The target is a bacterial DUF4878 domain-containing protein.

Target sequence: MAIFMNKKTLFLILAFTFLVSSCGGRLPSTTRSQHLIQHYFKKYAKKYPETIYGQNKLKKVEIENREEIRKHFVSVEAYIVLEDGNLRKIYATLEKKSLGWKFFSWEDATGL

Starting nanobody, numbered sequentially rather than by an antibody scheme: EVQLVESGGGLVQAGGSLRLSCVASGISIEFLVMAWYRQPPGNERDWVATIYLHLKFYADSVKGRFTVSRDNAKNTLYLQMNSLEPEDTATYYCWDQNNNIWGQGTLVTVSS

In silico complex, binder last:
């Protein structure tokens, strides 16, 4: 008796396994945190072009710390370097939803 | 009043090293966002490096070759420049981001 499984069936099984595994973490990864912050500030820059974020493209996001502050909420201490060399310190709050982490809120903490 | 005075510039052979100093007066730089910029002859001012507390950020063109540091007791910002290339020829400026204050600059010439 030969067991036969086509590539589509195998691919779907692997993809499903990855999705389930990705939903299990308590803290968002450094890479996921960087992506959420970068994505948010790209939109923020377009919405508020008069701000330093609208006038200077984001060059780098450095994650310093990630800390659960309450169930399903994580505070991310991050530093944003803008294209002109300006450095901004922020605390970004990320919320864990059923399908993953989402950007919730932020505050600027530069010079505090 | 707050003043920044750069020094340490000069003529150096390619592959050589040089350390620039930026002495601040009128304000402590320990908790400030401090940066180095450079202006090559006939070109715009380019960001080089930023330091804030323990965090250091570098432009891609100098990463691995230059090191920014601070001596709080001397209220002095440093730029250690190693493996110098002719393309590093520029007037180097320090910048206090918090107060938007610039030094007068110090000229670095790297000969081939």
């Amino acid at each position: 008796m030969a067991i036969f499984m086509n590539k589509k069936t195998l691919f779907l099984i692997l993809a499903f396994t990855f999705l389930v595994s990705s939903c299990g973490g308590r803290l968002p990864s450094t890479t996921r945190s960087q992506h959420l912050i970068q994505h948010y500030f790209k939109k923020y820059a377009k919405k508020y072009p008069e701000t330093i974020y609208g006038q200077n493209k984001l060059k780098k996001v450095e994650i310093e710390n990630r800390e659960e502050i309450r169930k399903h909420f994580v505070s991310v201490e991050a530093y944003i370097v803008l294209e002109d060399g300006n450095l901004r310190k922020i605390y970004a709050t990320l919320e864990k939803k059923s399908l993953g982490w989402k950007f919730f809120s932020w505050e600027d903490a530069t010079g505090l | 009043e707050v003043q920044l005075v750069e020094s340490g510039g000069g003529l150096v052979q390619a592959g050589g090293s040089l350390r620039l100093s930026c002495v601040a007066s009128g304000i402590s730089i320990e908790f400030l966002v401090m940066a180095w910029y450079r202006q090559p002859p006939g070109n715009e001012r380019d960001w080089v490096a930023t330091i804030y507390l323990h965090l250091k950020f570098y432009a891609d063109s100098v990463k691995g070759r230059f090191t920014v540091s601070r001596d709080n007791a001397k209220n002095t910002l440093y730029l250690q420049m190693n493996s110098l290339e002719p393309e590093d020829t520029a007037t180097y400026y320090c910048w206090d981001q918090n107060n938007n204050i610039w030094g007068q600059g110090t000229l670095v010439t790297v000969s081939s």

All structures and mutation effects here are computed predictions, not measurements.

## Design 1

Problem: The binder's Val33 in CDR1 rests against target Leu87, and its Leu55 in CDR2 against target Tyr79. Is predicted binding lower or higher after V33L+L55A?

Solution: Much lower. The binder has no reliable modelled position on the target. Enlarging one hydrophobic side chain and shrinking another may spoil the fit, but their effects cannot be separated. The starting design remains the running best.

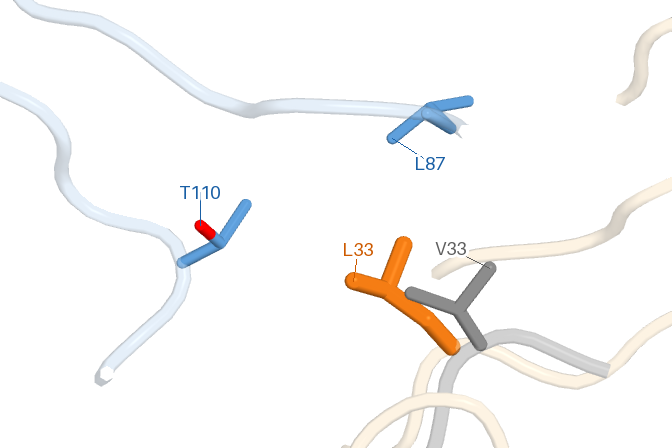
V33L near target Leu87 and Thr110, with the old side chain gray, the new one orange and target residues blue. In every panel, a dashed line is a polar contact in that particular model; some don't hold up in repeat predictions, and the text doesn't count them.

## Design 2

Problem: The binder's Leu53 in CDR2 makes no consistent target contact. Would the L53R variant bind weaker than the running best, or stronger?

Solution: Stronger, the prediction says. Arginine makes no consistent contact either, so the contacts leave the gain unexplained. L53R is carried forward.

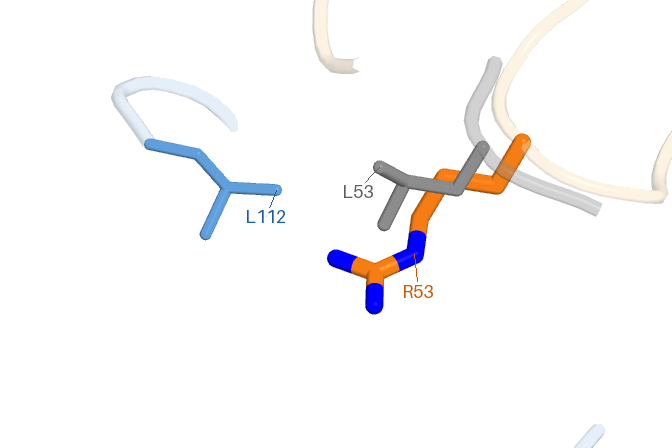
L53R near target Leu112.

## Design 3

Problem: In the binder's CDR2, Tyr52 lies against target Tyr79 and Leu87, His54 hydrogen-bonds to target Glu64, and Phe57 covers target Lys60, Glu62, Val81 and Leu87. Does Y52D+H54L+F57I improve binding?

Solution: No, predicted binding is far worse, with no dependable docking. Aspartate brings charge to a hydrophobic contact, leucine's side chain cannot hydrogen-bond, and isoleucine is smaller than phenylalanine. Any of these could contribute, and all are dropped.

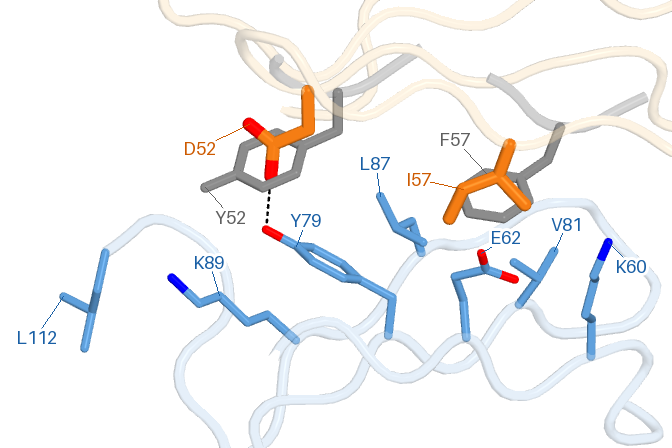
F57I and Y52D with target Lys60, Glu62, Tyr79, Val81 and Leu87.

## Design 4

Problem: The binder's Leu55 leans on target Tyr79. Predict the outcome of L55F on complex formation.

Solution: Complex formation is predicted to be disfavoured. Phenylalanine keeps target Tyr79 and adds Glu62, but the binder's Thr50 loses contact with target Leu87. The larger ring may nudge CDR2 out of place in this setting, and Leu55 stays.

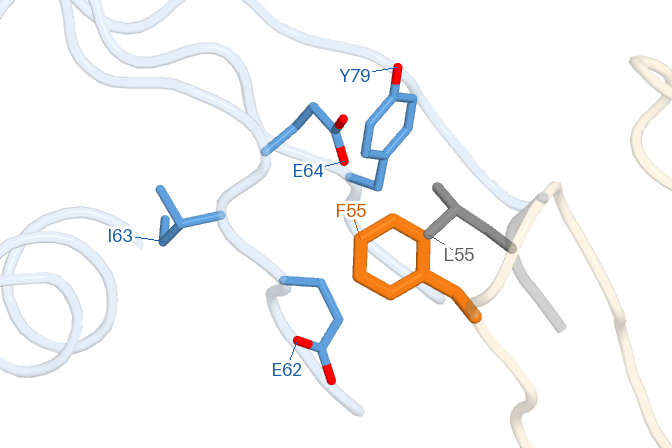
L55F with target Glu62, Glu64 and Tyr79.

## Design 5

Problem: The binder's Tyr58 in CDR2 grazes target Lys59, and its Trp95 in CDR3 grazes target Asn86. State whether Y58Q+W95Y is favourable or unfavourable for binding.

Solution: Favourable, as modelled. Gln58 still only brushes target Lys59 and Tyr95 has no lasting contact, but the binder's Gln97 picks up a hydrogen bond to target Asn86. The benefit may therefore be indirect, and neither mutation can be credited alone. Both join the running best.

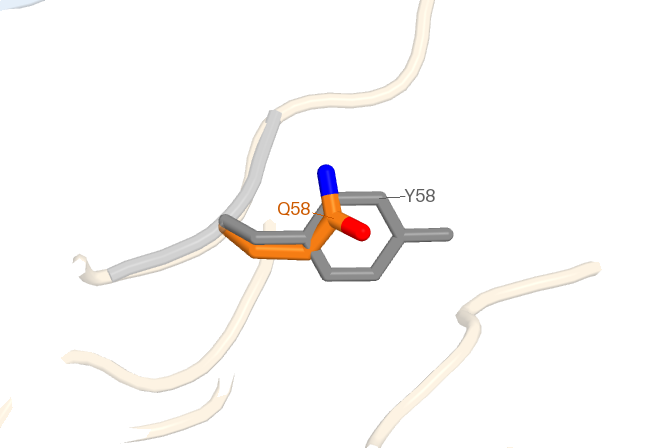
Y58Q, with no target residue close enough to be drawn.

## Design 6

Problem: The binder's Gln58 only skims target Lys59. Is predicted binding lower or higher after Q58F?

Solution: Higher. Phenylalanine makes the same marginal contact, so the interface offers no clear explanation. Phe58 is kept.

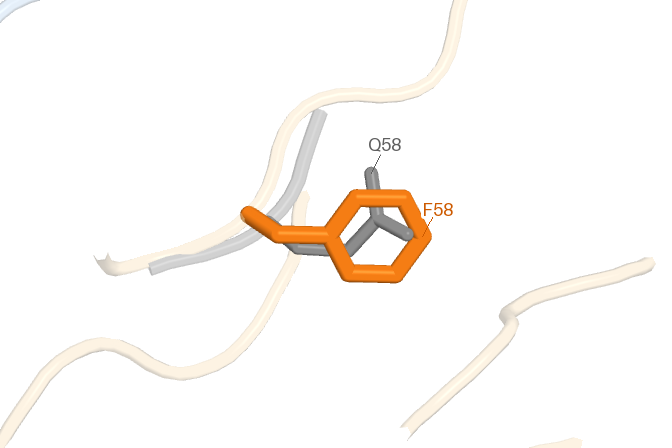
Q58F, with no target residue near enough to show.

## Design 7

Problem: The binder's Leu55 touches target Tyr79, its Phe57 spans target Lys60, Glu62, Val81 and Leu87, and its Phe58 grazes target Lys59. Would the L55I+F57L+F58V variant bind weaker than the running best, or stronger?

Solution: Much weaker, most likely. In the model, Ile55 keeps target Tyr79 and Val58 skims target Lys60, but Leu57 reaches only target Lys60 and Glu62. The binder also loses Thr50's hydrogen bond to the target Gly85 backbone and Asp60's salt bridge with target Lys59. Uncovering the hydrophobic Val81 and Leu87 plausibly loosens the interface, though no single mutation is isolated. None is kept.

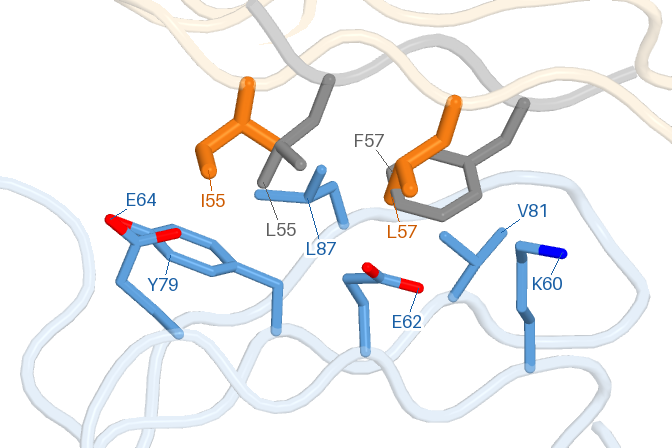
F57L and L55I with target Lys60, Glu62, Tyr79, Val81 and Leu87.

## Design 8

Problem: The running best now carries Phe58 and Tyr95, and its Leu55 still meets target Tyr79. Does L55F improve binding here?

Solution: No, it makes predicted binding much worse. The ring touches target Glu62, Glu64 and Tyr79. Its new neighbours are both acidic, and covering carboxylates with a nonpolar ring probably costs them hydration for little return. Leu55 remains.

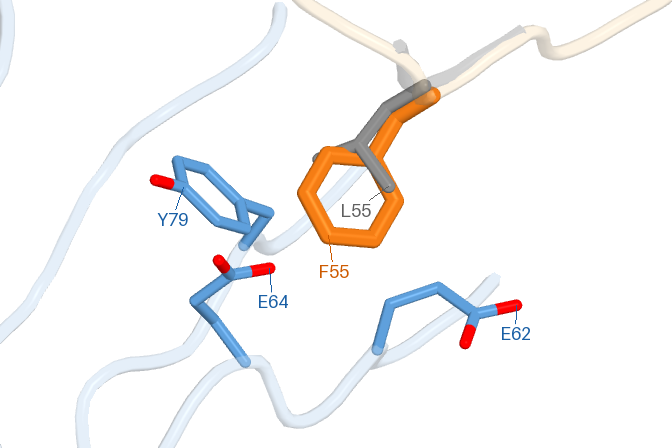
L55F beside target Glu62, Glu64 and Tyr79.

## Design 9

Problem: The binder's Val33 contacts target Leu87, its Tyr52 contacts target Tyr79, and its Phe58 brushes target Lys59. Predict the outcome of V33H+Y52F+F58L on complex formation.

Solution: Complex formation is predicted to be strongly disfavoured, and no trustworthy arrangement emerges. A bulky, polar histidine may suit target Leu87 poorly, but losing the Tyr52 hydroxyl or the Phe58 ring could also matter. The running best is unchanged.

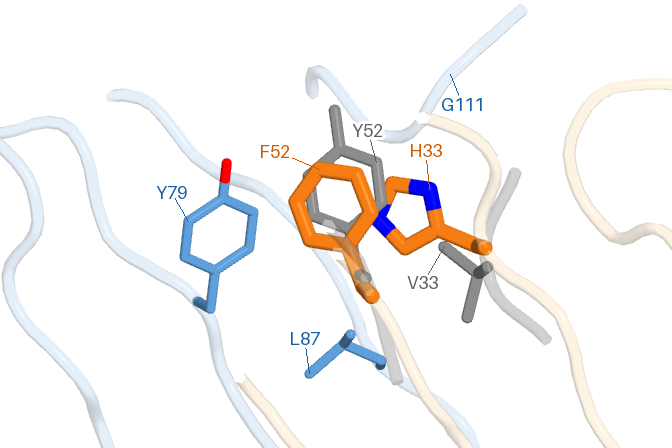
Y52F and V33H with target Tyr79, Leu87 and Gly111.

## Design 10

Problem: The binder's Phe57 lies across target Lys60, Glu62, Val81 and Leu87. State whether F57I is favourable or unfavourable for binding.

Solution: Unfavourable in the prediction. Isoleucine touches target Lys59 and Val81 but gives up the other three, and the binder's framework Trp47 loses target Val81. The smaller side chain seems to leave part of the surface uncovered, with nothing filling the gap. Phe57 stays.

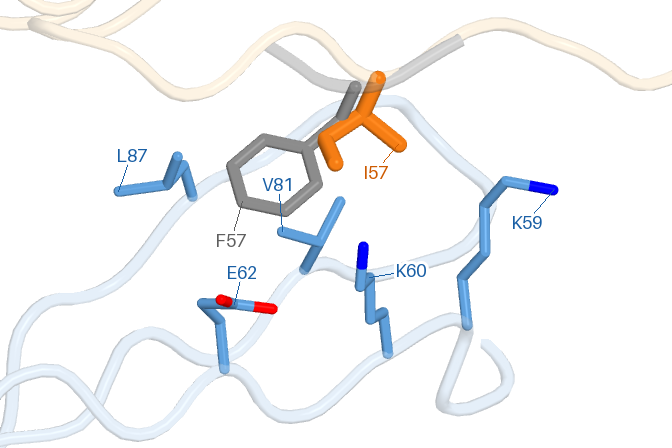
F57I with target Lys59, Lys60, Glu62, Val81 and Leu87.

## Design 11

Problem: The binder's Tyr52 sits against target Tyr79, its Phe57 against target Lys60, Glu62, Val81 and Leu87, and its Phe58 just reaches target Lys59. Is predicted binding lower or higher after Y52S+F57Y+F58W?

Solution: Far lower, with no well-defined complex. Serine removes an aromatic contact while the other two mutations add bulk, and either change might unsettle CDR2. All three are discarded.

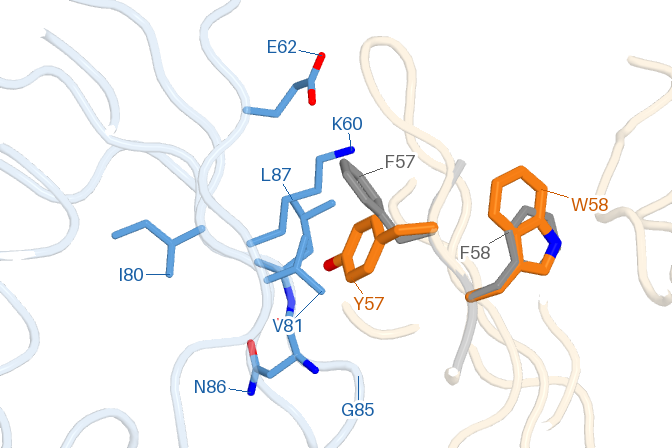
F57Y and F58W laid onto the earlier design's pose, with target Lys60, Glu62, Val81 and Leu87.

## Design 12

Problem: The binder's Val33 nestles against target Leu87. Would the V33L variant bind weaker than the running best, or stronger?

Solution: Much weaker, by the prediction. Leucine still touches target Leu87, but the binder's Thr50 loses its hydrogen bond to the target Gly85 backbone. The longer side chain may hold the surfaces apart, suggesting that shape matters here as well as hydrophobicity. Val33 is retained.

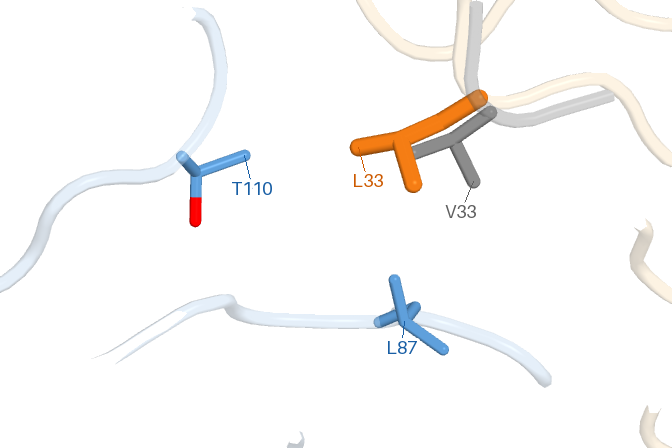
V33L with target Leu87 and Thr110.

## Design 13

Problem: The binder's Gln97 in CDR3 lies against target Asn86 and hydrogen-bonds both to it and to the target Leu87 backbone. Does Q97L improve binding?

Solution: No, modelled binding is far worse. Leucine still touches target Asn86 but forms neither hydrogen bond, and the binder's Trp47 loses target Val81. This polar site probably needs the donor and acceptor of glutamine's amide, which a hydrocarbon of similar size cannot supply. Gln97 stays.

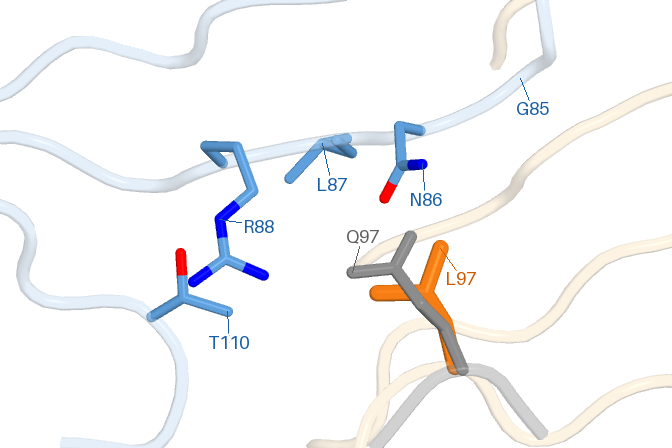
Q97L with target Gly85, Asn86, Leu87 and Arg88.

## Design 14

Problem: The binder's Glu30 in CDR1 has no regular target contact, its Leu55 touches target Tyr79, and its Phe57 covers target Lys60, Glu62, Val81 and Leu87. Predict the outcome of E30R+L55F+F57I on complex formation.

Solution: Complex formation is predicted to be favoured. Phe55 now spreads over target Lys60, Glu62, Tyr79, Val81 and Leu87, while Ile57 meets target Lys59, Lys60 and Val81. Arg30 makes no regular contact. The binder's Trp47 loses target Val81, and its His54 loses the hydrogen bond to target Glu64.

L55F and F57I each fared worse alone. Together, the smaller residue at 57 seems to make room for the ring at 55 to reach the hydrophobic patch, although a contribution from E30R cannot be excluded. All three are carried forward.

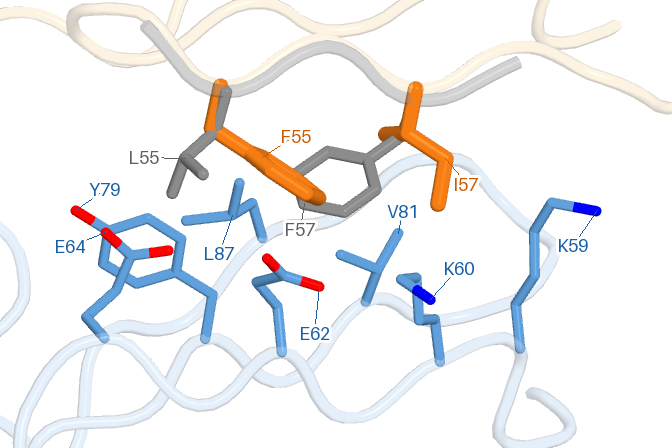
L55F and F57I with target Lys59, Lys60, Glu62, Tyr79, Val81 and Leu87.

## Design 15

Problem: The binder's Tyr52 rests on target Tyr79 and Leu87. State whether Y52H is favourable or unfavourable for binding.

Solution: Strongly unfavourable, as computed. Histidine touches target Tyr79 and even hydrogen-bonds to it, but no longer reaches target Leu87, and the binder's Phe55 loses target Lys60. The new bond apparently cannot make up for a smaller, more polar ring. Tyr52 is kept.

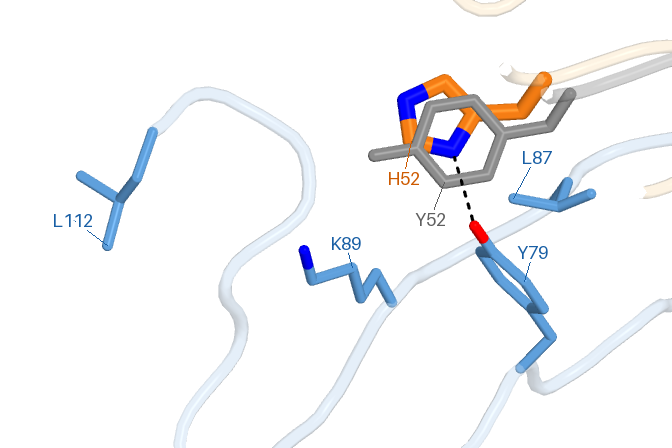
Y52H with target Tyr79, Leu87 and Lys89.

## Design 16

Problem: The binder's Phe58 makes only glancing contact with target Lys59. Is predicted binding lower or higher after F58Q?

Solution: Neither; essentially the same. Glutamine grazes the same lysine. The earlier advantage of phenylalanine does not reappear, so any preference at this peripheral position seems to depend on context. The running best keeps Phe58.

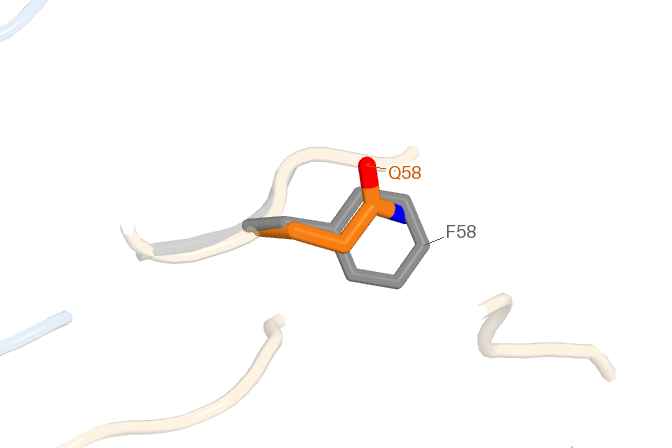
F58Q, with no target residue within drawing distance.

## Design 17

Problem: The binder's Ile57 contacts target Lys59, Lys60 and Val81. Would the I57F variant bind weaker than the running best, or stronger?

Solution: Far weaker, the model suggests. Phe57 reclaims target Lys60, Glu62, Val81 and Leu87, and the binder's Trp47 regains target Val81. However, Phe55 loses target Lys60, Val81 and Leu87 and meets target Glu64 instead. The two rings appear to compete for one patch, which also fits both L55F designs that retained Phe57. Ile57 stays.

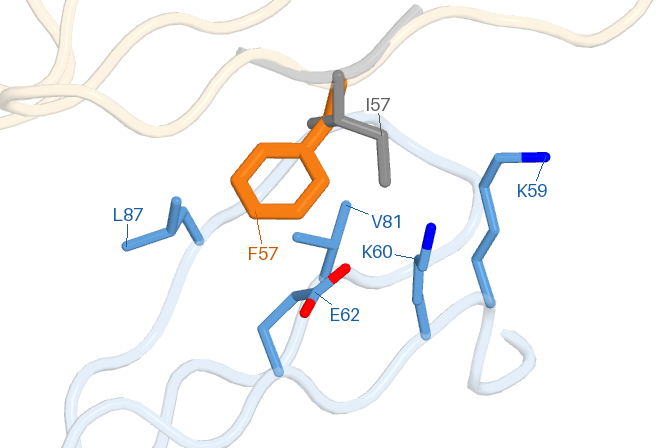
I57F with target Lys59, Lys60, Glu62, Val81 and Leu87.

## Design 18

Problem: The binder's Phe55 covers target Lys60, Glu62, Tyr79, Val81 and Leu87. Does F55L improve binding?

Solution: No, predicted binding falls sharply. Leucine reaches only target Glu62 and Tyr79, and the return of the hydrogen bond from binder His54 to target Glu64 does not compensate. With no ring at either 55 or 57, the patch is probably underfilled. Phe55 is retained.

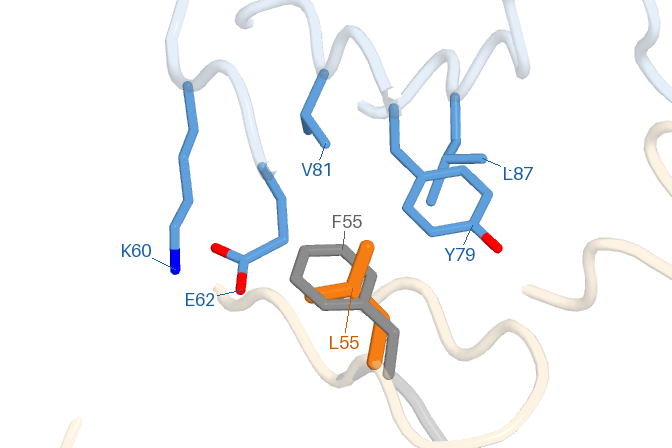
F55L with target Lys60, Glu62, Tyr79, Val81 and Leu87.

## Design 19

Problem: The binder's Val33 sits against target Leu87. Predict the outcome of V33P on complex formation.

Solution: Complex formation is predicted to be heavily disfavoured. Proline touches target Thr110 instead of Leu87. The binder's Gln97 gains a hydrogen bond to the target Gly85 backbone, but Phe55 loses target Lys60 and Val81, and Ile57 loses target Lys59. Proline's different shape and constrained backbone may shift how the binder sits. Val33 stays.

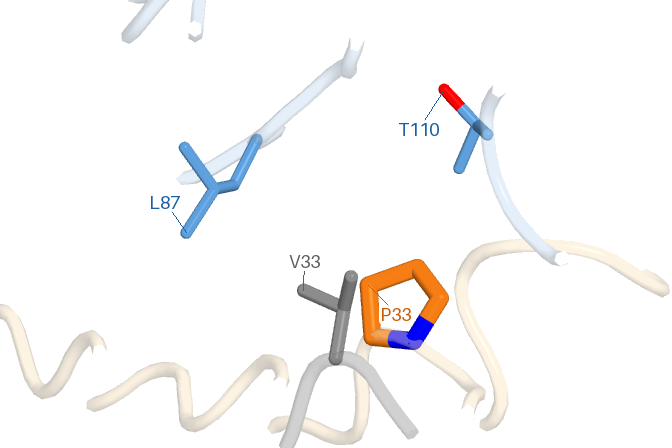
V33P with target Leu87 and Thr110.

## What the predictions favour

Design 14 is the best overall. It differs from the start by E30R+L53R+L55F+F57I+Y58F+W95Y and is predicted to bind far better, with a confidently modelled interface.

Final sequence: EVQLVESGGGLVQAGGSLRLSCVASGISIRFLVMAWYRQPPGNERDWVATIYRHFKIFADSVKGRFTVSRDNAKNTLYLQMNSLEPEDTATYYCYDQNNNIWGQGTLVTVSS

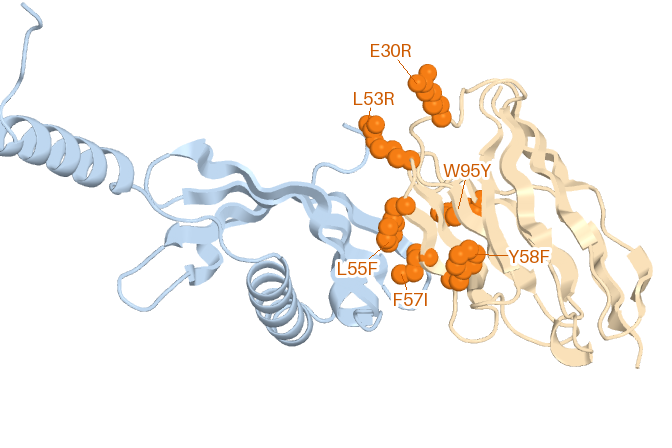
The whole final complex, with the target pale blue, the binder pale orange and side chains that differ from the start as orange spheres.

The predictions favour close hydrophobic coverage of the target's strand residues Tyr79, Val81 and Leu87. On the binder, that means a compact valine at 33, tyrosine at 52, and one phenylalanine between positions 55 and 57, best as Phe55 beside Ile57. These two positions are best chosen together, since changing either alone hides the benefit of the pair.

Polar contacts border this patch. The binder's Gln97 amide hydrogen-bonds to target Asn86 and the Leu87 backbone, while its Tyr37 and Thr50 bond to the backbones of target Asp84 and Gly85, respectively. Binder Asp60 forms a salt bridge with target Lys59, and binder Trp47 lies over target Lys59, Asp84 and Gly85. Of these binder residues, only Gln97 is tested by mutation.

Binder positions 30, 53, 58 and 95 carry little direct contact and give no firm rule. Arg53 even ends up near the like-charged target Lys89, so its predicted benefit remains unexplained. The predictions argue against a longer side chain or proline at 33, a smaller polar residue at 52, phenylalanine at both or neither of 55 and 57, and a nonpolar replacement for Gln97.